# Designing a minibinder against a Turicibacter RNA 2',3'-cyclic phosphodiesterase

The target is an RNA 2',3'-cyclic phosphodiesterase from Turicibacter; the sequence used may be one domain of it. The binder is a 94-residue minibinder. All structures and outcomes on this page are computed predictions, and no assay has measured binding.

Target sequence: MKRLFIGVKFSDDVNDYFQTSQLMVEKYCERANYTRYDNFHLTLRFLGMIEESKVPEIVQIIKDLEVQRMKLFFDHIGFFNKKGRYVIYMGCQPAVELTDYVMKLNDKLVKHSLIEKGEQIYTPHITLCRHSKLLVPLVDISRGITIERQAEILNVTLFESINVDGTLMYRPLFTRELV

Starting design: QYTLEDVKKYMSKDVIKILKDFYEENKEELGMSLEEFLIYMLKLEDFLFDQFINNPKAAINYLKSMGFTEEEASILTEEFLYDDFGFSFGYYPY

Structure prediction before any mutation:
Amino acid sequence: MKRLFIGVKFSDDVNDYFQTSQLMVEKYCERANYTRYDNFHLTLRFLGMIEESKVPEIVQIIKDLEVQRMKLFFDHIGFFNKKGRYVIYMGCQPAVELTDYVMKLNDKLVKHSLIEKGEQIYTPHITLCRHSKLLVPLVDISRGITIERQAEILNVTLFESINVDGTLMYRPLFTRELV
Amino acid sequence: QYTLEDVKKYMSKDVIKILKDFYEENKEELGMSLEEFLIYMLKLEDFLFDQFINNPKAAINYLKSMGFTEEEASILTEEFLYDDFGFSFGYYPY
Repeated sequence: MKRLFIGVKFSDDVNDYFQTSQLMVEKYCERANYTRYDNFHLTLRFLGMIEESKVPEIVQIIKDLEVQRMKLFFDHIGFFNKKGRYVIYMGCQPAVELTDYVMKLNDKLVKHSLIEKGEQIYTPHITLCRHSKLLVPLVDISRGITIERQAEILNVTLFESINVDGTLMYRPLFTRELV
Repeated sequence: QYTLEDVKKYMSKDVIKILKDFYEENKEELGMSLEEFLIYMLKLEDFLFDQFINNPKAAINYLKSMGFTEEEASILTEEFLYDDFGFSFGYYPY
């Protein structure tokens, strides 16, 4: 069994922007679990625990789906409330091409019995930190940090989530470069 | 405080399955209902974060001391401390 997700890795200049924004967020937090630089990513679909024998099937879905390079415009700091602790993320303007791709990807994965059909809302985001305990109200963070960054989705990668000696790592199993 | 709806909201199907299987193997020793156990484990997530932030090996060892296997403890720790993969249930944007 492997813990798998399908996602996007950005260029170093974009990851540097994420890290700079993360440092700005850190000033407002008492404690949080900050995303490691090497782990910055956009999740397209979490798969959970998957039998290793199914990896070729997932790879074929990634290879076969029609998709081109896509532009994103990151424009805000957002928050997910998880039991009174927050995931703080960088969010983007609505991205119709990305949402359409994720919907088609999910449909294929359902047809292959790799995920269950659901009504989950896809919110594209770059997690900056998790389990944050805030020093200030949420609005002070979003007002205090301006986000304006264009980025391009250049690849789709099947990642394995692994813990190596206490370090969370995302190991690429297959990468499709987009044109 | 926490309810069964919170469990469904904050825990993946993989984690819920691990916890249900663990409950069935240990229910006489646990002395609580399945619902009570799942809510207890949701509260345990907060404890593990507070005690073992940035120390997932210690969190894994704590869970193994409760009777989870190494694989189960690793999966629970990844979800409880990192939450990248709780996304099966969607996020609440603000």

The starting design is a small helical protein with a long C-terminal loop. Its modelled interface is strongly charged. The target offers a basic surface, with Arg3, Arg31, Lys82, Lys83, Arg85 and Arg130, and the binder meets it with acids. On helix 3, Glu45 and Asp46 pair with target Lys83, Glu45 also with Lys82, and Asp50 with Arg31 and Arg85. On helix 5, Glu78 and Glu79 pair with Arg3. In the loop that follows, Asp83 pairs with Lys82 and Asp84 with Arg130. One contact runs the other way: binder Lys13 pairs with target Glu116.

Nonpolar and aromatic side chains fill in between. Phe49 lies against target Arg85 and His131, Ile75 against Met49, and Phe85 against a patch that includes Phe5, Phe46 and Tyr170. Leu42, Phe80, Leu81 and Tyr82 also hydrogen-bond to the target through their own backbones.

Each design below changes the best design so far, which is the starting design at first.

## 1. Val15Ile + Asn54Tyr + Ser74Glu

Val15 sits on helix 2, Asn54 in the loop after helix 3, and Ser74 on helix 5. None of them has a steady contact with the target.

Effect of the three replacements on the binder's predicted hold on the target: tighter. This becomes the best design so far.

Ile15 still touches nothing, Tyr54 grazes target Ala32, and Glu74 now rests against Asn163. Nearby, Glu78 gains a hydrogen bond to Ser161, while Phe85 loses its contacts with Ser161 and Tyr170. A likely contributor is the longer, polar Glu74, which can reach polar Asn163 where serine could not, but the replacements are not separated.

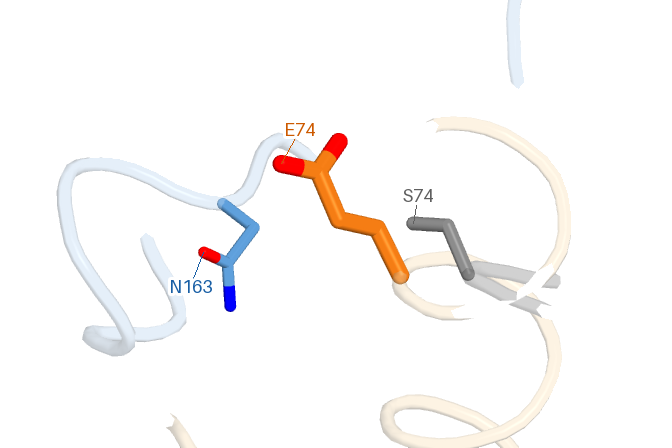
Close-up of Ser74Glu, with the old side chain in gray, the new one in orange and the target's Asn163 in blue. Only one of the repeated predictions is pictured each time, with dashes for its possible hydrogen bonds; a bond that most other predictions lack is treated as absent in the text.

## 2. Tyr2Leu + Leu42Thr + Tyr94Phe

Tyr2, near the N-terminus, and Leu42, on helix 3, both lie against target Lys83, and Leu42 adds a backbone hydrogen bond to it. Tyr94, the last residue, only grazes Phe79.

Against the target, this design is predicted to perform worse than the best design so far, which stays as it was.

The model does not place this variant reliably, so no new contacts can be read. One possible reason is that Leu2 and Thr42 cover the long side chain of Lys83 less well, since each is smaller than the residue it replaces.

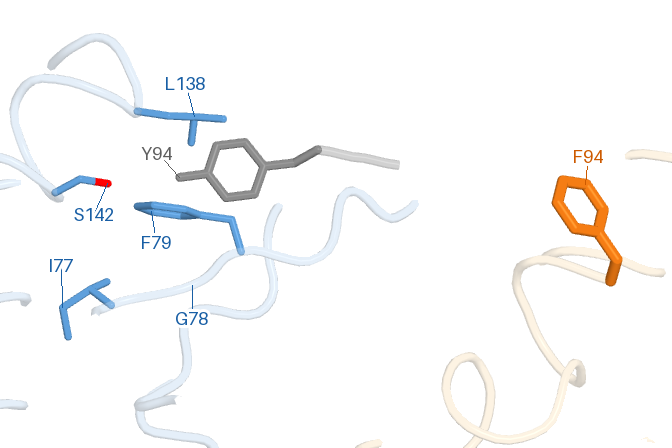
Close-up of Tyr94Phe, laid onto the earlier design's pose, with target residues Ile77, Gly78, Phe79, Leu138 and Ser142.

## 3. Leu81Tyr + Asp84Gln + Tyr94Leu

Leu81, at the end of helix 5, hydrogen-bonds to target Asn33 through its backbone. Asp84, in the loop just after, sits against Thr127 in this pose. Tyr94 again makes only a light contact with Phe79.

The combined change is predicted to hurt binding badly. None of it is carried forward.

With no dependable pose for the variant, its contacts remain unknown. The loss of negative charge at position 84, on a basic surface, may matter, but the three replacements cannot be told apart.

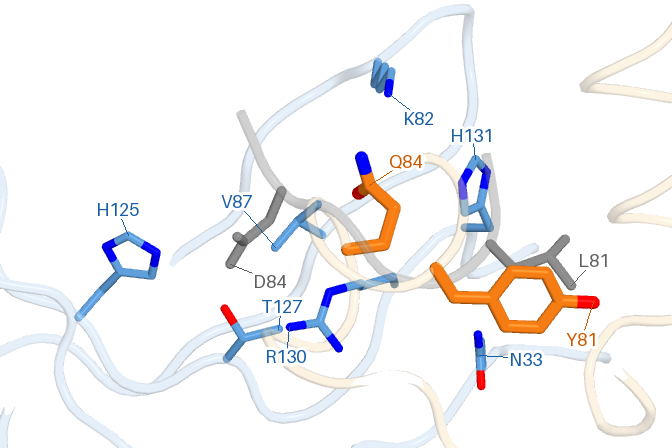
Close-up of Asp84Gln and Leu81Tyr, laid onto the earlier design's pose, near target residues including Asn33, Lys82, Thr127 and Arg130.

## 4. Glu79Arg + Asp83Lys + Tyr91Leu + Tyr92Phe

Glu79, on helix 5, forms a salt bridge with target Arg3. Asp83, in the next loop, lightly touches Lys82 and Arg130. In the C-terminal loop, Tyr91 brushes Phe80, and Tyr92 lies against Phe80 and Thr123.

These mutations together are predicted to compromise affinity for the target severely. The best design so far is unchanged.

The variant has no trustworthy pose. The plainest inference is charge: Arg79 and Lys83 on the binder put positive side chains where acids had faced target arginines and lysines, so attraction becomes repulsion. The two tyrosine replacements may also contribute.

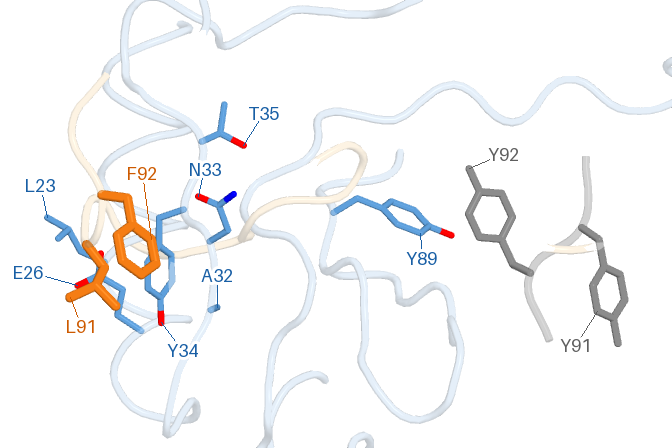
Close-up of Tyr92Phe and Tyr91Leu, laid onto the earlier design's pose, near target residues including Glu26, Asn33, Tyr34 and Tyr89.

## 5. Pro56Gly

Pro56 opens helix 4 and rests against target Gly166.

Effect of this single replacement on the binder's predicted hold on the target: neither tighter nor looser. Proline stays in the best design so far.

Gly56 keeps only a faint contact with Gly166. Elsewhere, the side chains of Tyr54 and Tyr82 gain hydrogen bonds to the backbones of Ala32 and Gly166. These polar contacts may make up for the contact lost at position 56.

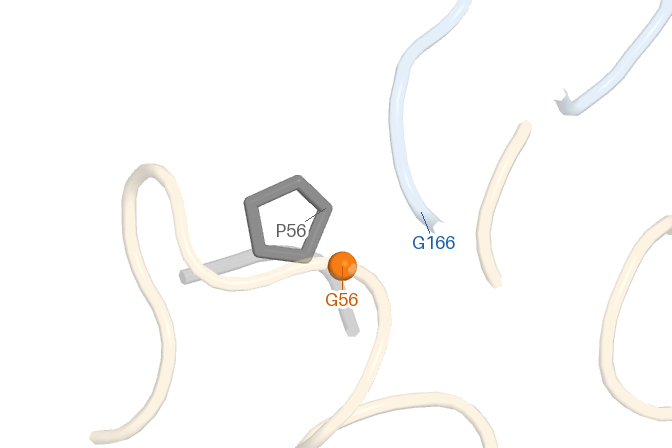
Close-up of Pro56Gly beside the target's Gly166.

## 6. Glu45Asp + Leu81Gln + Asp84Val + Tyr92Trp

Glu45, on helix 3, is well used: it pairs with target Lys82 and Lys83 and both touches and hydrogen-bonds to His131. Leu81 supplies its backbone hydrogen bond to Asn33, Asp84 sits against Thr127, and Tyr92 lies against Phe80 and Thr123.

Against the target, this design is predicted to perform far worse than the best design so far, which is kept.

Again the pose is too uncertain to show what the new residues do. Asp45 keeps its charge but is shorter, and Val84 has no charge at all, so weaker pairing with the basic surface is a reasonable guess. The design does not show which replacement does the damage.

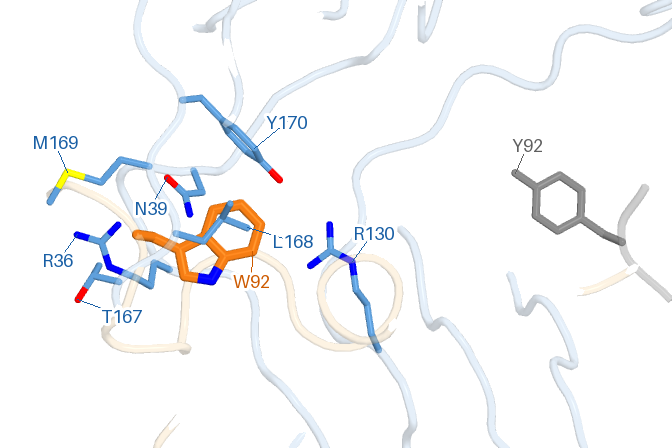
Close-up of Tyr92Trp, laid onto the earlier design's pose, near target residues including Arg36, Arg130, Leu168 and Tyr170.

## 7. Ser12His + Asp50Glu + Pro56Gly + Pro93Ser

Ser12, in the loop before helix 2, has no steady contact. Asp50, on helix 3, hydrogen-bonds to target Arg31 through its backbone and pairs with Arg85. Pro56 rests against Gly166, and Pro93, near the C-terminus, against Phe80.

The combined change is predicted to help binding. All four replacements are carried forward.

The binder shifts on the target. His12 now meets Phe46, and Glu50 keeps its backbone hydrogen bond while pairing with both Arg31 and Arg85. Gly56 and Ser93 make only slight contacts, with Gly166 and Arg45. Phe87 gains contact with Lys82, and Glu78 loses its hydrogen bond to Ser161. The longer acid at position 50 probably helps by reaching both arginines. Pro56Gly is neutral alone in design 5, so it is a less likely source of the gain.

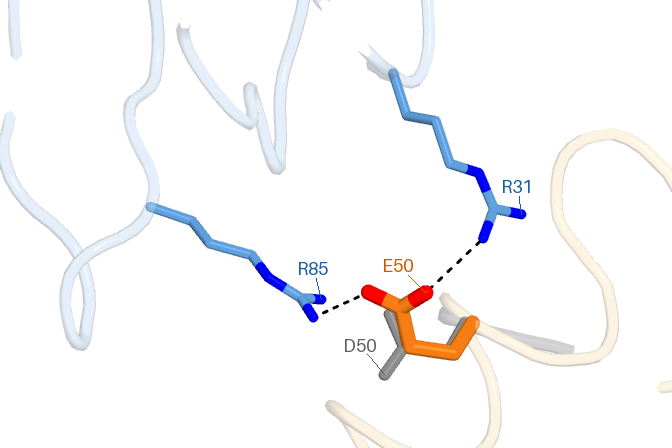
Close-up of Asp50Glu with the target's Arg31 and Arg85.

## 8. Glu78Asp

Glu78, on helix 5, forms a salt bridge with target Arg3 and lies against Leu168.

This mutation is predicted to boost affinity for the target by a large margin. Asp78 is carried forward.

Asp78 keeps the salt bridge to Arg3 and the contact with Leu168, and adds a hydrogen bond to Asn163. The only contact lost is between Phe87 and Phe80. The shorter acid seems to suit this close spot better, satisfying a charged and a polar neighbor at once.

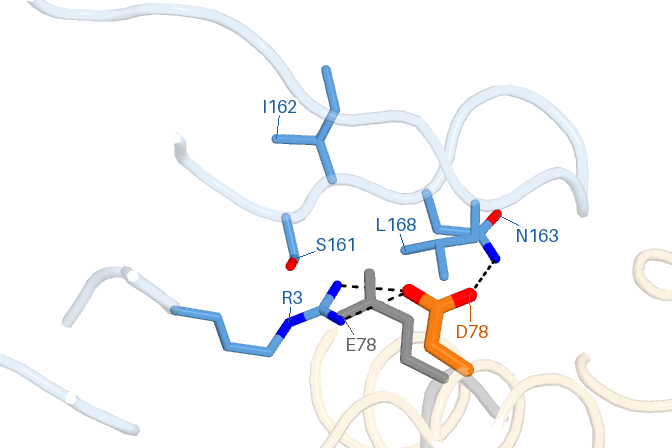
Close-up of Glu78Asp with the target's Arg3, Ser161, Ile162, Asn163 and Leu168.

## 9. Gly56Leu + Lys57Met + Tyr91His

Gly56 and Lys57 begin helix 4. Gly56 barely meets target Gly166, while Lys57 forms a salt bridge with Asp165. Tyr91, in the C-terminal loop, has no steady contact in this pose.

Effect of the three replacements on the binder's predicted hold on the target: much looser. The best design so far stays in place.

Leu56 fits more fully against Gly166, Met57 touches Asp165 and Gly166, and His91 grazes Gln120. Asp46 gains a salt bridge with Arg85 and Ile53 a contact with Asn33, but Glu79 loses its pairing with Lys82. Uncharged Met57 cannot replace the salt bridge to Asp165, which may explain part of the loss.

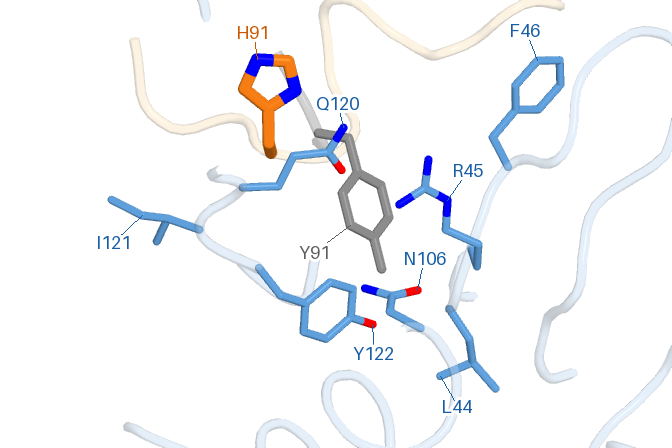
Close-up of Tyr91His near target residues including Arg45, Phe46, Gln120 and Tyr122.

## 10. Phe89Asn

Phe89 lies in the C-terminal loop and has no steady contact with the target.

Against the target, the Phe89Asn variant is predicted to perform on par with the best design so far. Phenylalanine is kept.

Asn89 touches nothing on the target either. That probably explains why swapping an aromatic side chain for a small polar one matters so little here.

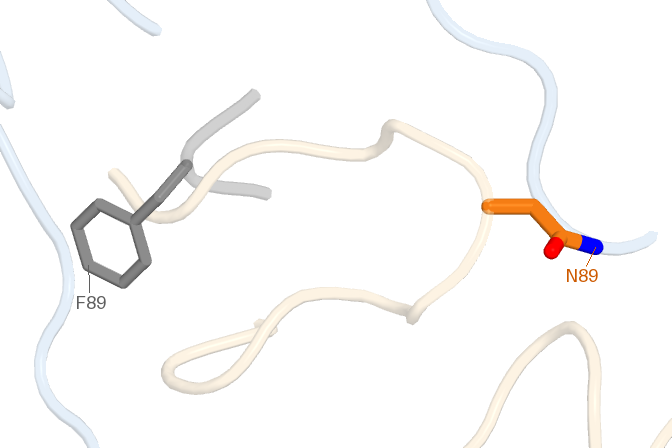
Close-up of Phe89Asn, with the old binder laid onto the new pose and no target residue near enough to be drawn.

## 11. Glu45Val + Glu50Asn + Lys57Tyr + Phe87Leu

Three of these positions hold salt bridges: Glu45 with target Lys82 and Lys83, Glu50 with Arg31 and Arg85, and Lys57 with Asp165. Glu45 also touches His131, and Phe87, in the C-terminal loop, lies against Lys82.

The combined change is predicted to hurt binding badly. Nothing is carried forward.

The model offers no reliable pose. Val45, Asn50 and Tyr57 are all uncharged, so the likeliest reason is the loss of charge pairing, though the share of each position is unknown.

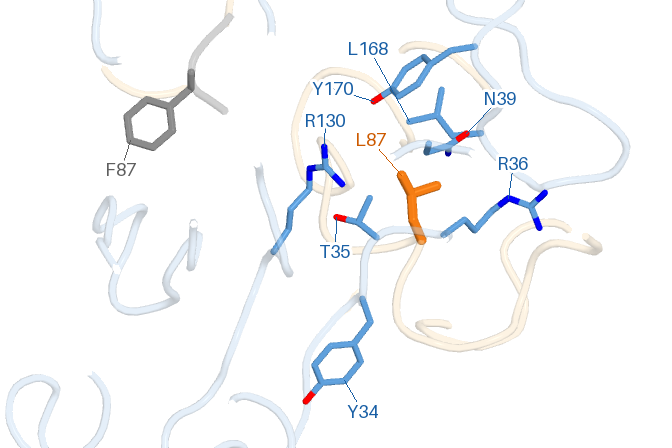
Close-up of Phe87Leu, laid onto the earlier design's pose, near target residues including Tyr34, Arg36, Arg130 and Tyr170.

## 12. Ile53Leu

Ile53, in the loop after helix 3, lies against target Arg31 and Ala32.

This mutation is predicted to spare affinity for the target. Isoleucine remains in the best design so far.

Leu53 meets Arg31 and Asn33 instead. Phe49 gains contact with Arg31, and Tyr54 with Asn33 and, through a side-chain hydrogen bond, the backbone of Tyr34. Leucine and isoleucine are alike in size and greasiness, which fits the even result.

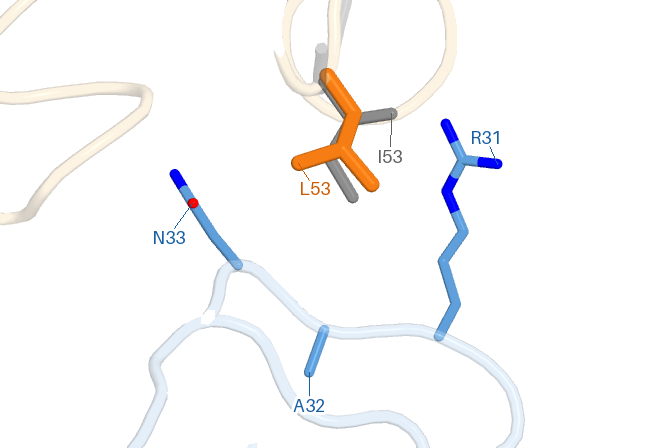
Close-up of Ile53Leu with the target's Arg31, Ala32 and Asn33.

## 13. Tyr10Gln + Phe49Tyr + Ile75Val + Phe85Lys

Tyr10, on helix 1, lies across target Lys82 and Lys83. Phe49, on helix 3, covers Arg85 and His131. Ile75, on helix 5, meets Arg3 and Met49, and Phe85, in the loop after it, meets Arg3, Phe46 and Met49.

Effect of the four replacements on the binder's predicted hold on the target: much looser. The best design so far is unchanged.

The binder shifts. Gln10 keeps only Lys83, and Val75 touches its partners lightly. Tyr49 adds contact with Lys133 and a hydrogen bond to the backbone of His131. Lys85 lies against Phe5, Phe46 and Tyr170. Several salt bridges swap partners, and Glu45 loses Lys82. A charged lysine is probably a poor match for the largely nonpolar patch that Phe85 fills, but its effect is not isolated.

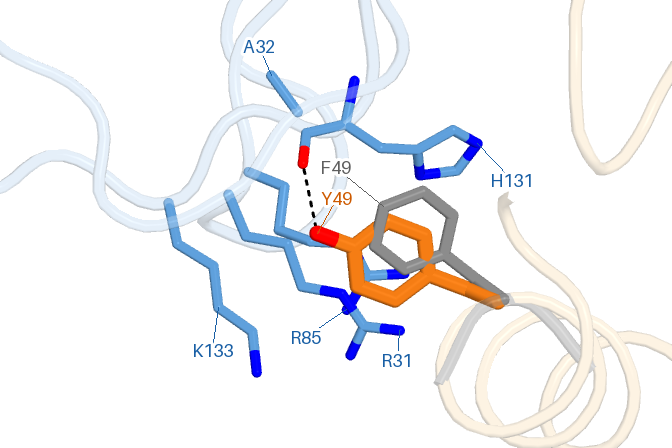
Close-up of Phe49Tyr with the target's Arg31, Ala32, Arg85, His131 and Lys133.

## 14. Tyr91Phe

Tyr91, in the C-terminal loop, has no steady contact with the target in this pose.

Against the target, the Tyr91Phe variant is predicted to perform on par with the best design so far. Tyrosine stays.

Phe91 just grazes His125. The tyrosine hydroxyl had no steady partner, so losing it plausibly costs little.

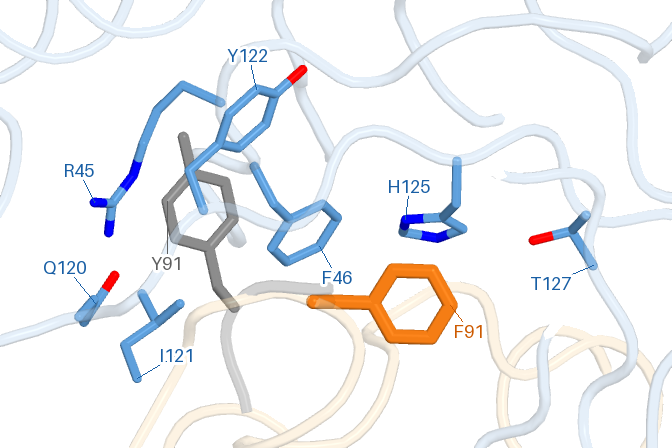
Close-up of Tyr91Phe near target residues including Phe46, Gln120, Tyr122 and His125.

## 15. Asp84Val

Asp84, in the loop after helix 5, now forms a salt bridge with target Arg3, hydrogen-bonds to Ser161 and touches Leu168.

The Asp84Val change is predicted to hurt binding. Aspartate is kept.

Val84 lies against Phe46 and Leu168. It gains a nonpolar contact but can neither pair with Arg3 nor hydrogen-bond to Ser161, which likely accounts for the loss.

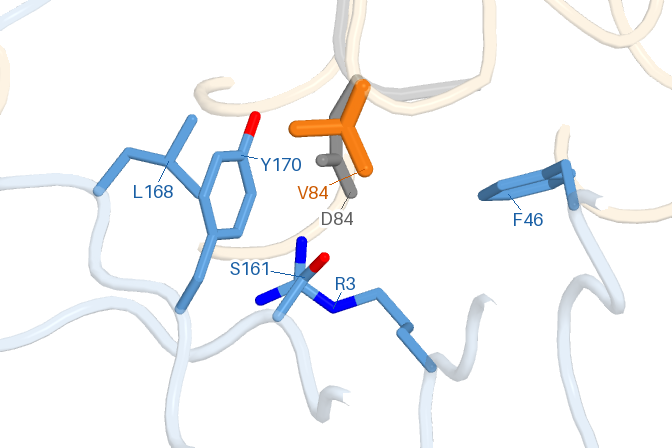
Close-up of Asp84Val with the target's Arg3, Phe46, Ser161, Leu168 and Tyr170.

## 16. Leu42Ala + Glu71Ser + Tyr94Phe

Leu42, on helix 3, lies against target Lys83 and hydrogen-bonds to it through its backbone. Glu71, on helix 5, grazes Met1, and Tyr94 has no steady contact in this pose.

These mutations together are predicted to compromise affinity for the target. The best design so far is kept.

Ala42 and Ser71 touch nothing steadily, while Phe94 settles against Arg45, Gln120 and Tyr122. Glu45 and Asp46 lose their salt bridges with Lys83, and Asp6 picks one up. The small Ala42 probably no longer covers Lys83, though the other replacements may share the blame.

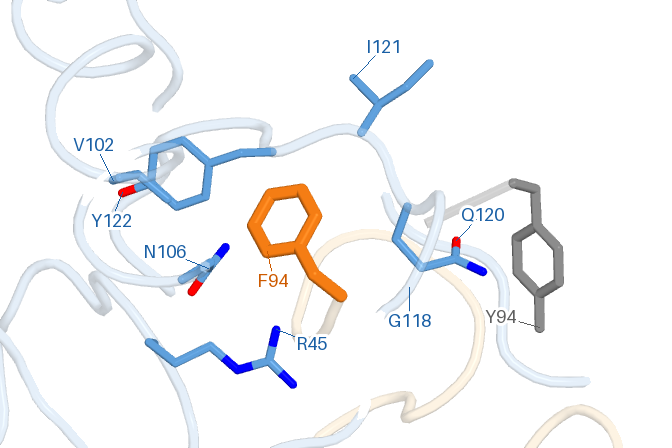
Close-up of Tyr94Phe, with the old binder laid onto the new pose, near target residues including Arg45, Gln120 and Tyr122.

## 17. Phe49Val

Phe49, on helix 3, covers target Arg85 and His131.

Effect of this single replacement on the binder's predicted hold on the target: tighter. Val49 is carried forward.

Val49 still touches Arg85 and His131 and gains a backbone hydrogen bond to Arg31. Asp46 now pairs with Arg85, and Ile53 meets Asn33. In exchange, Glu45 loses His131 and Glu50 loses Arg85. A smaller nonpolar side chain may leave more room for neighboring residues to reach the target.

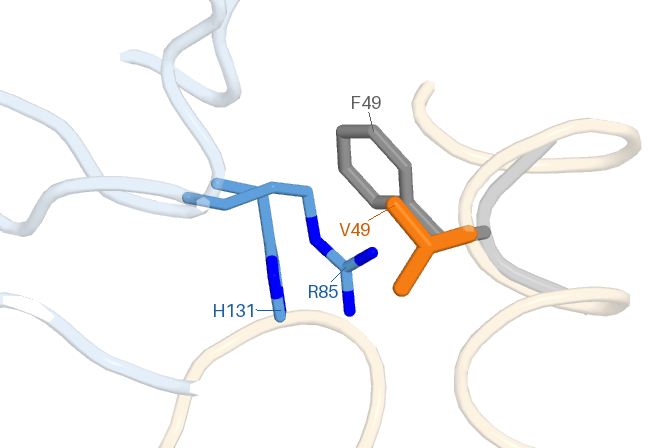
Close-up of Phe49Val with the target's Arg85 and His131.

## The overall best design

The Phe49Val design is the overall best, and it is predicted to bind far better than the starting design. It also carries Ser12His, Val15Ile, Asp50Glu, Asn54Tyr, Pro56Gly, Ser74Glu, Glu78Asp and Pro93Ser.

Final design: QYTLEDVKKYMHKDIIKILKDFYEENKEELGMSLEEFLIYMLKLEDFLVEQFIYNGKAAINYLKSMGFTEEEAEILTDEFLYDDFGFSFGYYSY

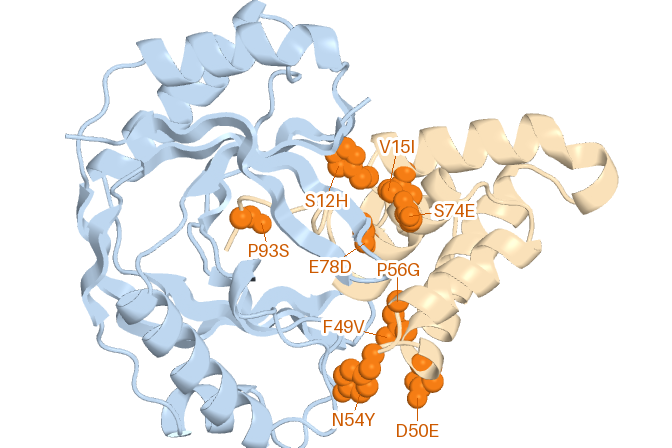
The whole final complex, with the target in pale blue, the binder in pale orange and the side chains that differ from the start as orange spheres.

## What this target wants from a binder

The predictions favor acids facing the target's basic surface. In the final model, Glu45 and Asp46 cover Lys82, Lys83 and Arg85, Glu50 pairs with Arg31 and Lys133, and Asp78 and Asp84 hold Arg3. Length matters as well as charge. Aspartate is clearly favored over glutamate at position 78, where it is tested alone. Glutamate at position 50 arrives in a group that gains. Losing the acid at position 84 is unfavorable on its own.

Lys57 is the reverse case, a positive residue facing target Asp165. Both designs that replace it with an uncharged residue fare far worse, though always alongside other changes.

Between the charges, the predictions favor nonpolar side chains of the right size: valine at position 49, and isoleucine or leucine at 53. Leucine at 42 and phenylalanine at 85 also look worth keeping, but they are only ever replaced within groups. The same doubt applies to Leu81, whose visible contact comes from its backbone.

Some positions are forgiving. Position 56 accepts proline or glycine, Phe89 can become asparagine, and Tyr91 can become phenylalanine, all with little predicted effect.

What to avoid is positive charge on the binder where the target is already basic, uncharged residues in place of working salt bridges, and several changes at once to residues that already hold the target.